# Tuning a minibinder against a bacterial phosphotransferase protein

The target is a bacterial phosphotransferase system EIIB component type 2/3 domain-containing protein.

Target sequence: MGNTIEAKDIENIVVACEAGIGSSLMTVNAMKKKMKAAKLENINIFHKAVSNLDPQTKFIICHEGIKKSVKSKAPEAVVLSFKFFFNDPLFDKLVADIKEGKEIVAN

Starting binder: SNAAAVKAILDAFPHFIDTNPSLTEKEIEEFMDDIEEMMKLSEDDQVKMGHRILKKWREREAKKAQ

The two are predicted to dock like this:
Amino acid sequence: MGNTIEAKDIENIVVACEAGIGSSLMTVNAMKKKMKAAKLENINIFHKAVSNLDPQTKFIICHEGIKKSVKSKAPEAVVLSFKFFFNDPLFDKLVADIKEGKEIVAN
Amino acid sequence: SNAAAVKAILDAFPHFIDTNPSLTEKEIEEFMDDIEEMMKLSEDDQVKMGHRILKKWREREAKKAQ
Repeated sequence: MGNTIEAKDIENIVVACEAGIGSSLMTVNAMKKKMKAAKLENINIFHKAVSNLDPQTKFIICHEGIKKSVKSKAPEAVVLSFKFFFNDPLFDKLVADIKEGKEIVAN
Repeated sequence: SNAAAVKAILDAFPHFIDTNPSLTEKEIEEFMDDIEEMMKLSEDDQVKMGHRILKKWREREAKKAQ
């Protein structure tokens, strides 16, 4: 979806997961460290199973393998999908874009 | 190849977390720190360090089980 969200409107970053939470915890941990280093600690980062996603969720990151399920459950969310849980270039780019106040575009 | 071996190790890390629900947030942070140090090494040394990381953490988790 070609959805966008302004950096100033990002209060939460939801890391969506399907069954196991371990890989989502790696992603949450990595993002928390990067956000702390960028002095963006006021943005909440947490994982949520797709089955428990709030349909009104605004911003989600998830592994590419579950992107369809995430979009189905939260149809209005801006969704960024990644391939690698701890070394995906999406993570550093997202933090930099938020720090610079840029518009975030769904991939 | 070493690239394939590195990929296999990197894929094992999230699987280890998924199969060890007793890991605390602090332990996951420590685990991630170990991986980050491994990623600074050459591919050959990454494979060796990756196996050491998994052995270390599997043994730690085994001690928690009675």

Every structure and binding outcome here is a prediction, and nothing has been measured.

## 1. P to W at position 14

The binder's P14, in helix 1, rests against the target's S23, M26 and F85. With tryptophan there, the computed binding is far weaker. The mutant cannot be placed on the target with any confidence, so there are no new contacts to inspect. A likely explanation is that the large indole ring does not fit a space suited to compact proline. The starting design remains the template.

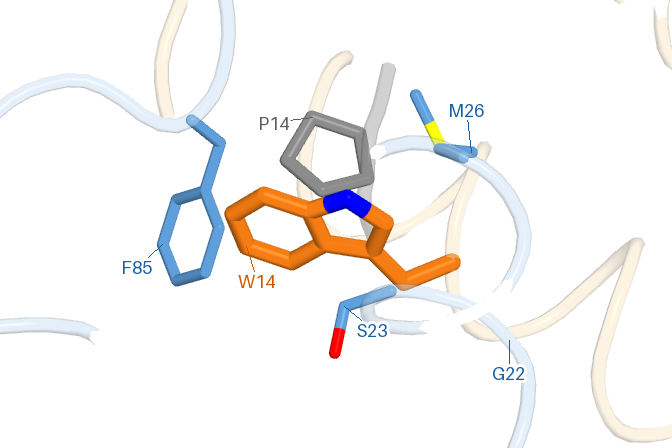
P to W at position 14 beside the target's G22, S23, M26 and F85, with the old side chain gray, the new one orange and target residues blue. Throughout, dashed lines are the polar contacts of just the one model drawn; the description keeps to bonds found in a majority of the models.

## 2. L to Y at position 10

L10, also in helix 1, leans on the target's F86. The change to tyrosine seems to help greatly in the predictions. Y10 keeps F86 and reaches the target's N87 too, while the binder's D18 trades its contact with G20 for a hydrogen bond to S23. In this background, a longer aromatic side chain probably covers the target's loop better. This mutant becomes the template.

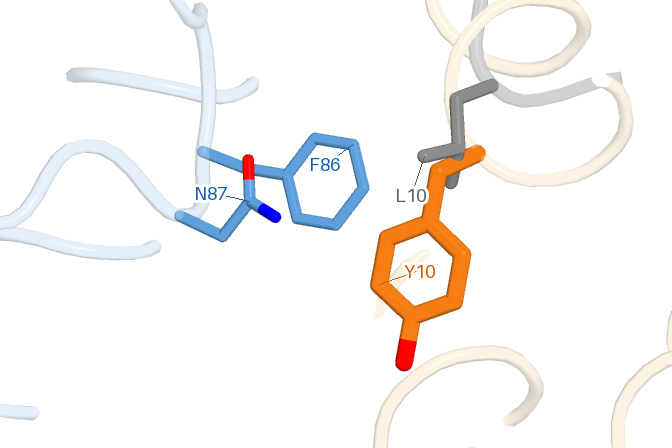
L to Y at position 10, with the target's F86 and N87.

## 3. E to Q at position 29

E29, in helix 2, only grazes the target's N29. Glutamine keeps its shape but removes the charge, and predicted binding is sharply diminished. Q29 brushes N29 and K33. Farther away, the binder's F13 loses F86, P14 loses F85, and D18 rearranges its hydrogen bonds. Those losses suggest a shifted pose, though the local contacts do not explain why it shifts. E29 stays.

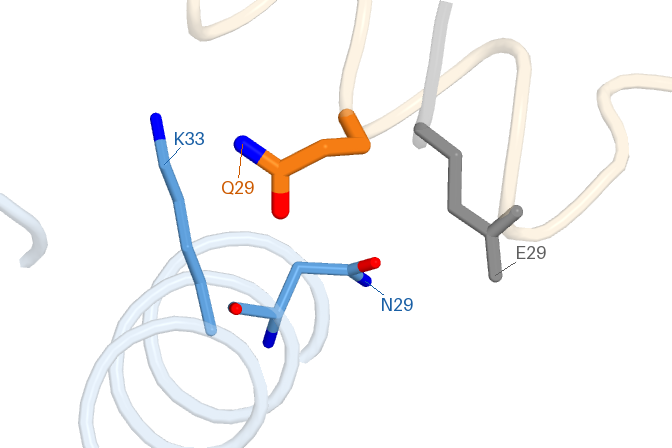
E to Q at position 29, with the target's N29 and K33.

## 4. I to V at position 17

I17, in helix 1, lies against the target's G22, S23 and M26. With valine, the modelled affinity moves upward. V17 gives up S23 but holds the other two, and in the binder's helix 2, E25 now meets the target's L25 while E36 settles against K33. Trimming one carbon may let the binder sit more snugly while keeping a branched hydrophobic group here. V17 joins Y10 in the template.

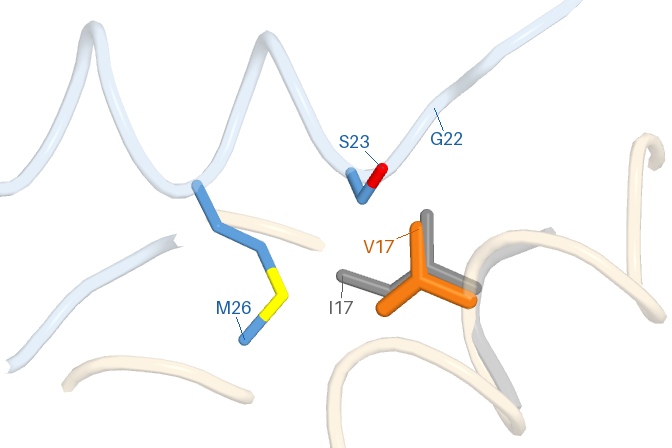
I to V at position 17, with the target's G22, S23 and M26.

## 5. M to Q at position 32

M32, in helix 2, touches the target's M26, N29 and F86. The prediction for glutamine is essentially no effect. Q32 loses F86 but stays against M26 and N29, hydrogen bonding to the backbone of the former and to the latter as well. The binder's P14 also slips off M26. The new polar bonds plausibly offset the lost hydrophobic contact, and the template keeps M32.

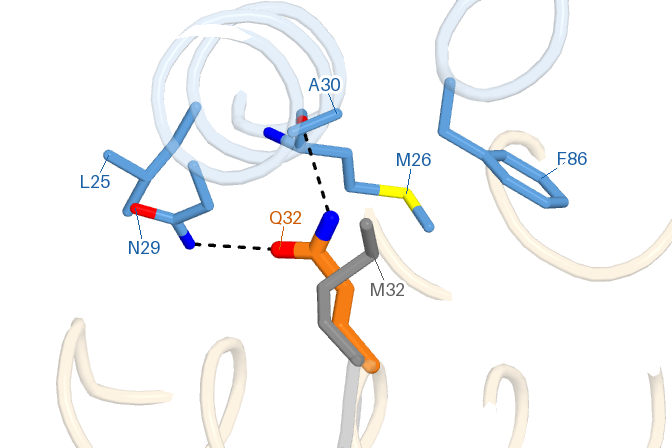
M to Q at position 32, with the target's L25, M26, N29, A30 and F86.

## 6. Y to R at position 10, F to W at 13, P to L at 14, E to D at 36

In helix 1, Y10 touches the target's F86 and N87, F13 touches F86, and P14 touches M26 and F85. In helix 2, E36 lies along the target's K33 and forms a salt bridge with it.

Relative to the template, these mutations make the predicted interaction much weaker. R10 and W13 both contact F86, but N87 is lost. L14 keeps only F85, and D36 keeps only the salt bridge. Elsewhere in the binder, F31 gains M26, while D18 no longer rests on S23 nor M39 on F86. The interface looks thinner, but no single mutation can be blamed, and none is kept.

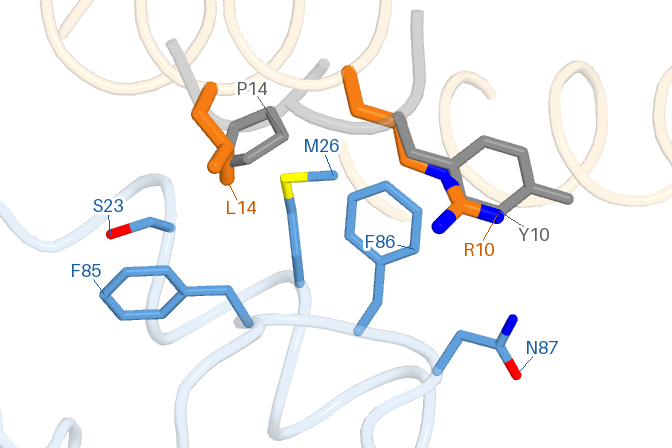
P to L at position 14 and Y to R at 10, with the target's S23, M26, F85, F86 and N87.

## 7. Y to L at position 10

Y10 spans the target's F86 and N87, and this mutation restores the original leucine, now alongside V17. Computed binding is far weaker. L10 reaches only F86, and the binder's E36 loses its close fit against K33. This supports the idea that tyrosine's extra reach matters in the current template, which keeps Y10.

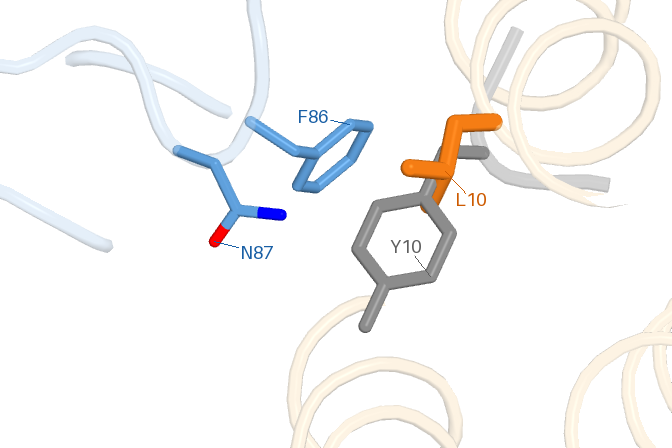
Y to L at position 10, with the target's F86 and N87.

## 8. F to A at position 13

F13, in helix 1, sits against the target's F86. Cutting it back to alanine seems to hurt predicted binding. A13 still touches F86, but a methyl group presumably buries much less of that ring than another aromatic ring does. F13 stays.

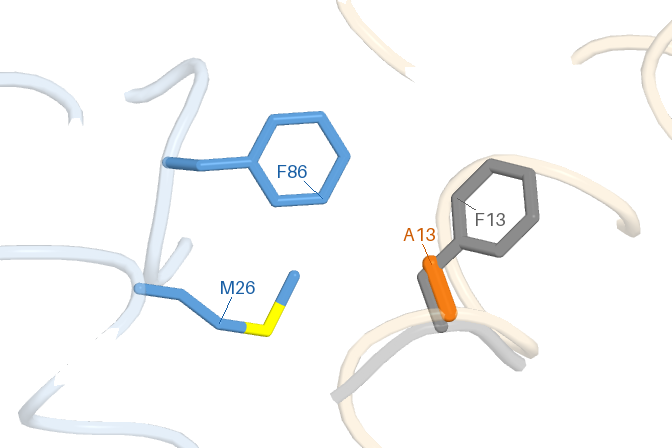
F to A at position 13, with the target's M26 and F86.

## 9. S to P at position 42

S42 is in a binder loop and makes no lasting contact with the target. With proline, predicted binding is preserved. P42 is just as detached, so any stiffening of the loop apparently matters little to the interface. The template is unchanged.

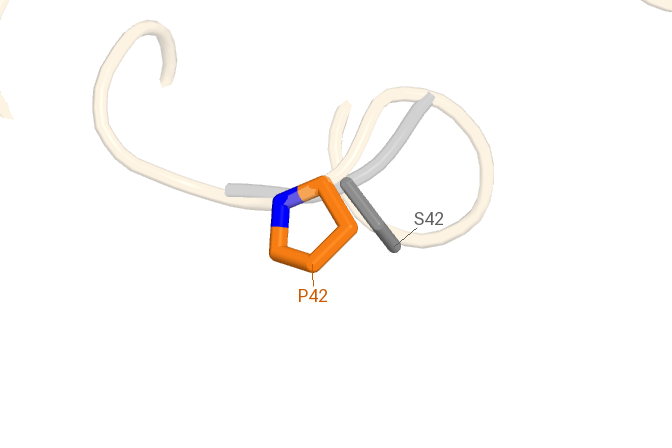
S to P at position 42, with no target residue near enough to draw.

## 10. E to D at position 25

The binder's E25, in helix 2, rests on the target's L25. With the shorter aspartate, the modelled affinity moves steeply downward. D25 leaves L25 and only skims N29. In helix 1, P14 swaps F85 for S23, and D18 loses its hydrogen bonds to S23, turning toward G20 and the I21 backbone. In this template, the shorter side chain seems to unsettle the whole pose. E25 is retained.

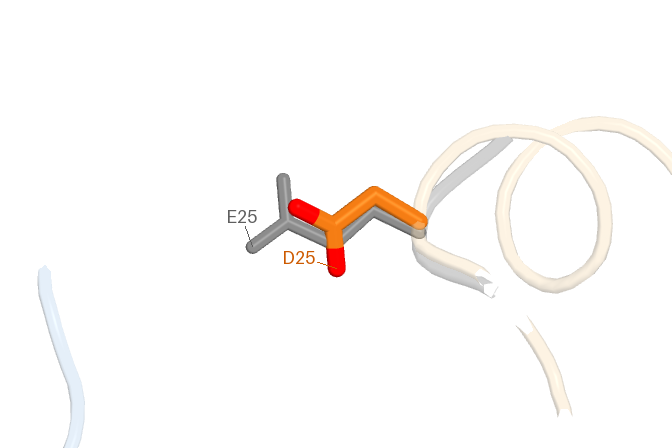
E to D at position 25, with the old binder overlaid on the new pose and no target residue near enough to draw.

## 11. Y to L at position 10, F to L at 13, V to L at 17, D to E at 18

All four positions are in helix 1. Y10 and F13 touch the target's F86, with Y10 also reaching N87. V17 touches G22 and M26, and D18 nestles against S23, hydrogen bonding to its backbone and side chain.

The combination is predicted to be strongly unfavorable. L10 hardly reaches F86, L13 moves over to M26, and L17 keeps only M26. E18 leaves S23 to contact G22 and bond to its backbone. Loosening the hold on both F86 and S23 probably costs a lot, although the individual effects cannot be separated. The template stands.

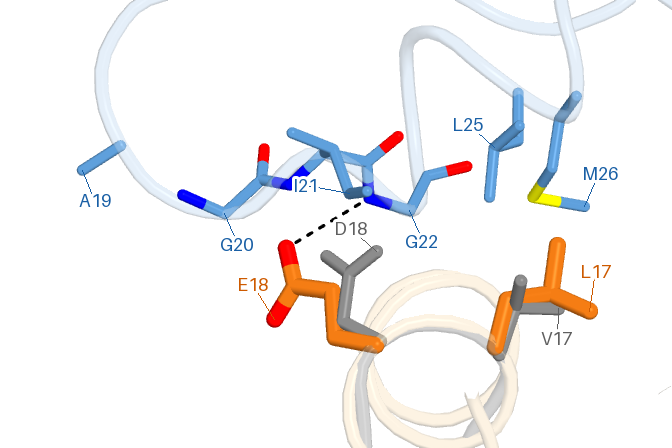
D to E at position 18 and V to L at 17, with the old binder overlaid on the new pose beside the target's A19, G20, I21, G22, L25 and M26.

## 12. V to G at position 17

V17 fits against the target's G22 and M26. Relative to the template, glycine makes the predicted interaction far weaker, and no reliable bound arrangement emerges. Glycine removes the hydrophobic side chain and tends to destabilize helices, and either could be responsible. Trimming evidently has a limit, and V17 stays.

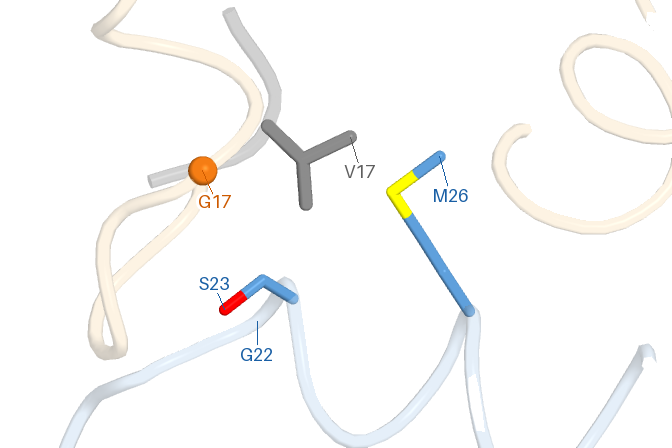
V to G at position 17, with the mutant overlaid on the earlier pose beside the target's G22, S23 and M26.

## 13. D to N at position 33

The binder's D33, in helix 2, forms a salt bridge with the target's K33. With asparagine, computed binding is about the same. N33 hydrogen bonds to that lysine instead. A neutral partner may suffice because the binder's E36 still supplies a negative charge nearby. The template keeps D33.

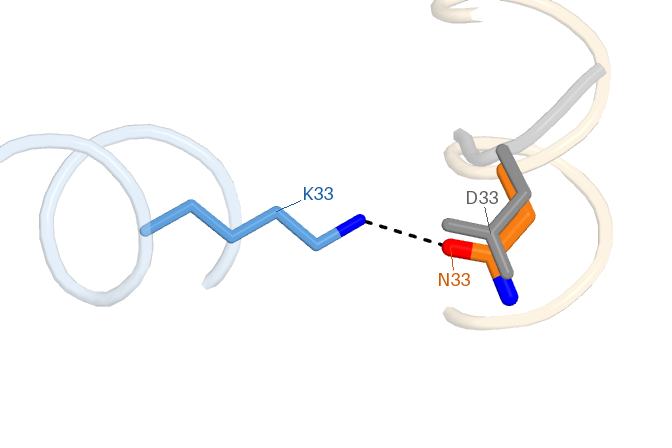
D to N at position 33, with the target's K33.

## 14. Y to L at position 10, P to V at 14, E to D at 25, M to Q at 32

In helix 1, Y10 touches the target's F86 and N87, and P14 touches M26 and F85. In helix 2, E25 touches L25, and M32 touches M26, N29 and F86.

Together, the mutations seem to help predicted binding. L10 keeps only F86, but V14 now contacts both F85 and F86. D25 stays on L25 this time, and Q32 again hydrogen bonds to the M26 backbone and N29. Elsewhere in the binder, V17 gains S23, D18 gains G20 and F31 gains M26, while E36 fits less closely against K33 and M39 leaves F86.

On their own, the mutations at 10 and 25 are each predicted to be very costly, and the one at 32 neutral. Valine may seat helix 1 in a way that accommodates the others, but it is never tested alone, so the credit belongs to the combination. All four enter the template.

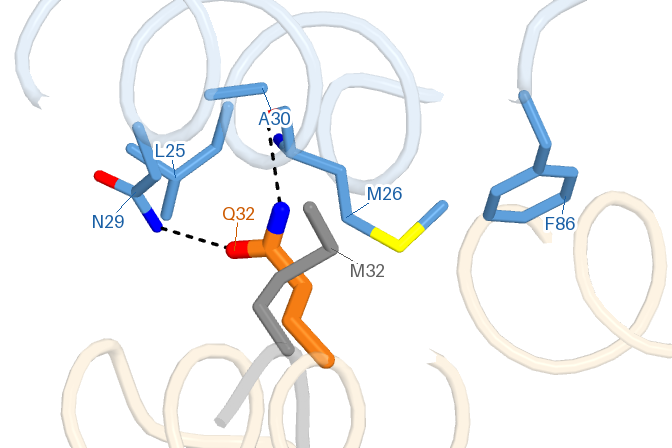
M to Q at position 32 in the combined mutant, with the target's L25, M26, N29, A30 and F86.

## 15. F to L at position 13, D to M at 18, D to E at 25, I to V at 35

F13 in helix 1 and I35 in helix 2 both touch the target's F86, and D25 touches L25. D18 lies against G20 and S23, hydrogen bonding to the G22 and S23 backbone and to the S23 side chain.

In this mutant, predicted binding is greatly diminished. E25 and V35 keep their partners, but L13 only grazes F86, and the binder's V17 loses S23. M18 touches S23 without any hydrogen bonds. That polar loss is a plausible cause, though this mutant cannot isolate it. Nothing is carried forward.

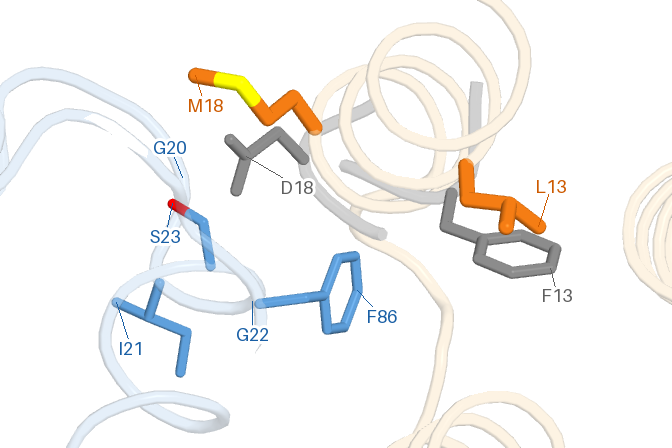
D to M at position 18 and F to L at 13, with the target's G20, I21, G22, S23 and F86.

## 16. D to T at position 18

D18 hydrogen bonds to the target's G22 and S23, at the start of a helix. With threonine, the modelled affinity moves far downward, and the pose is too uncertain to read. The first turn of a helix exposes backbone NH groups that suit a negative charge, and a neutral hydroxyl is probably a poor substitute. D18 stays.

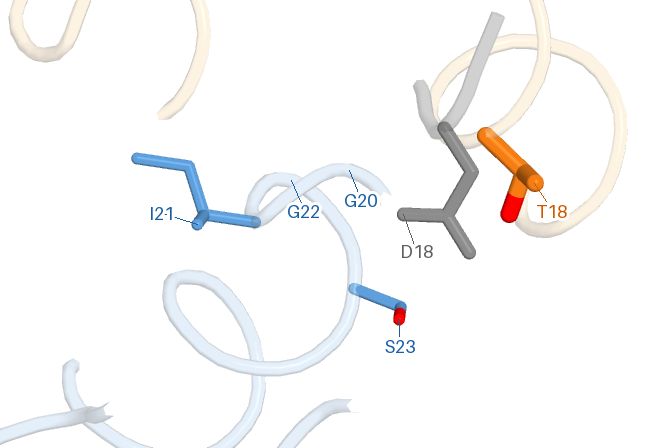
D to T at position 18, with the target's G20, I21, G22 and S23.

## 17. E to L at position 29

E29, in helix 2, makes only glancing contact with the target's N29. Leucine has little or no predicted effect. L29 rests on L25 and N29, and the binder's I28 gains G22 and M26, while F31 loses M26. These changes may roughly cancel. The result also suggests that charge loss alone does not explain the earlier glutamine mutant. The template keeps E29.

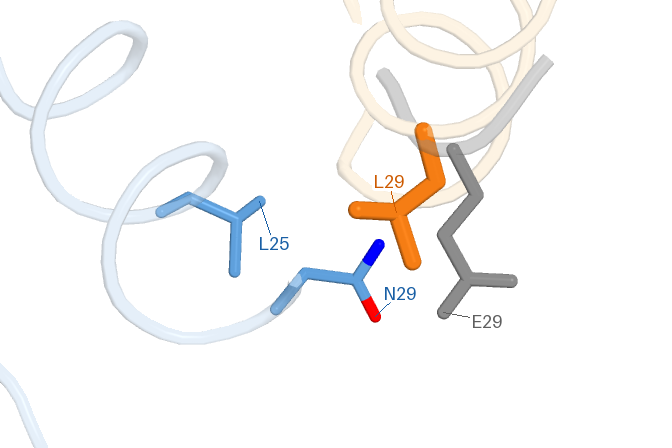
E to L at position 29, with the target's L25 and N29.

## 18. D to M at position 18

Here methionine alone replaces D18 and its bonds to the target's G22 and S23. Relative to the template, the predicted interaction is much weaker. M18 merely brushes A19 and S23, while the binder's V17 loses S23 and F31 loses M26. A hydrophobic side chain apparently cannot satisfy this polar site, which could be enough to account for mutant 15. D18 is retained.

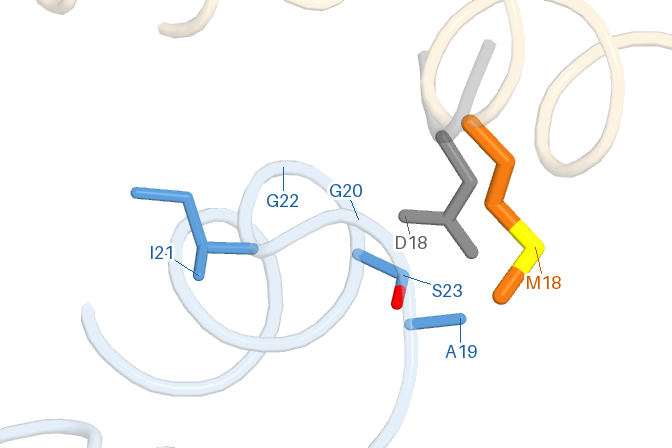
D to M at position 18, with the target's A19, G20, I21, G22 and S23.

## 19. D to Q at position 18

This mutation puts a longer, neutral amide where D18 meets the target's G20, G22 and S23. Computed binding is far weaker. Q18 hydrogen bonds to S23 but loses the backbone bonds and the G20 contact, and the binder's V17 comes away from S23. Polarity alone seems insufficient, and aspartate's short reach and charge probably both count. The template is unchanged.

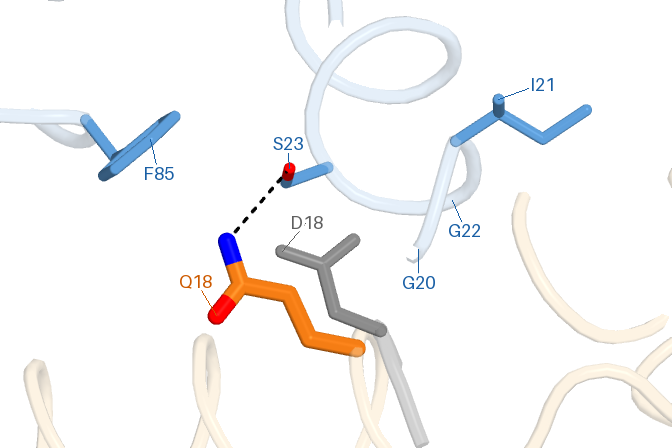
D to Q at position 18, with the target's G20, I21, G22, S23 and F85.

## What this target wants

The best design is mutant 14, which has a confidently modelled interface and is predicted to bind far better than the start. It differs from the starting binder at V14, V17, D25 and Q32, with position 10 back to leucine.

Final binder: SNAAAVKAILDAFVHFVDTNPSLTDKEIEEFQDDIEEMMKLSEDDQVKMGHRILKKWREREAKKAQ

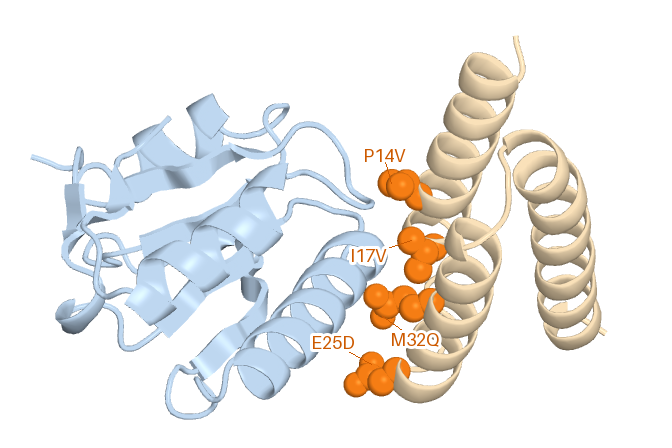
The final complex, with the target pale blue, the binder pale orange and the side chains that differ from the start as orange spheres.

Most clearly, the predictions favor aspartate at binder position 18, where it bonds to the target's G22 and S23. Threonine, methionine and glutamine each fare far worse.

They also favor hydrophobic cover for the target's F85 and F86, supplied by the binder's L10, F13, V14 and I35. Position 13 does best with phenylalanine among the residues tried, and position 14 with something compact. Against G22 and M26, position 17 prefers valine, small but still branched. Tryptophan at 14, glycine at 17 and alanine at 13 are the substitutions to avoid.

Along helix 2, the binder's D25 and I28 meet the target's L25, F31 meets M26, and E36 pairs with K33. This side has some latitude in the predictions, accepting methionine or glutamine at 32, aspartate or asparagine at 33, and glutamate or leucine at 29, where glutamine does poorly.

Positions 10 and 25 depend on their surroundings. The predictions favor tyrosine and glutamate alongside P14 and M32, and accept leucine and aspartate alongside V14 and Q32, so these residues are best chosen together.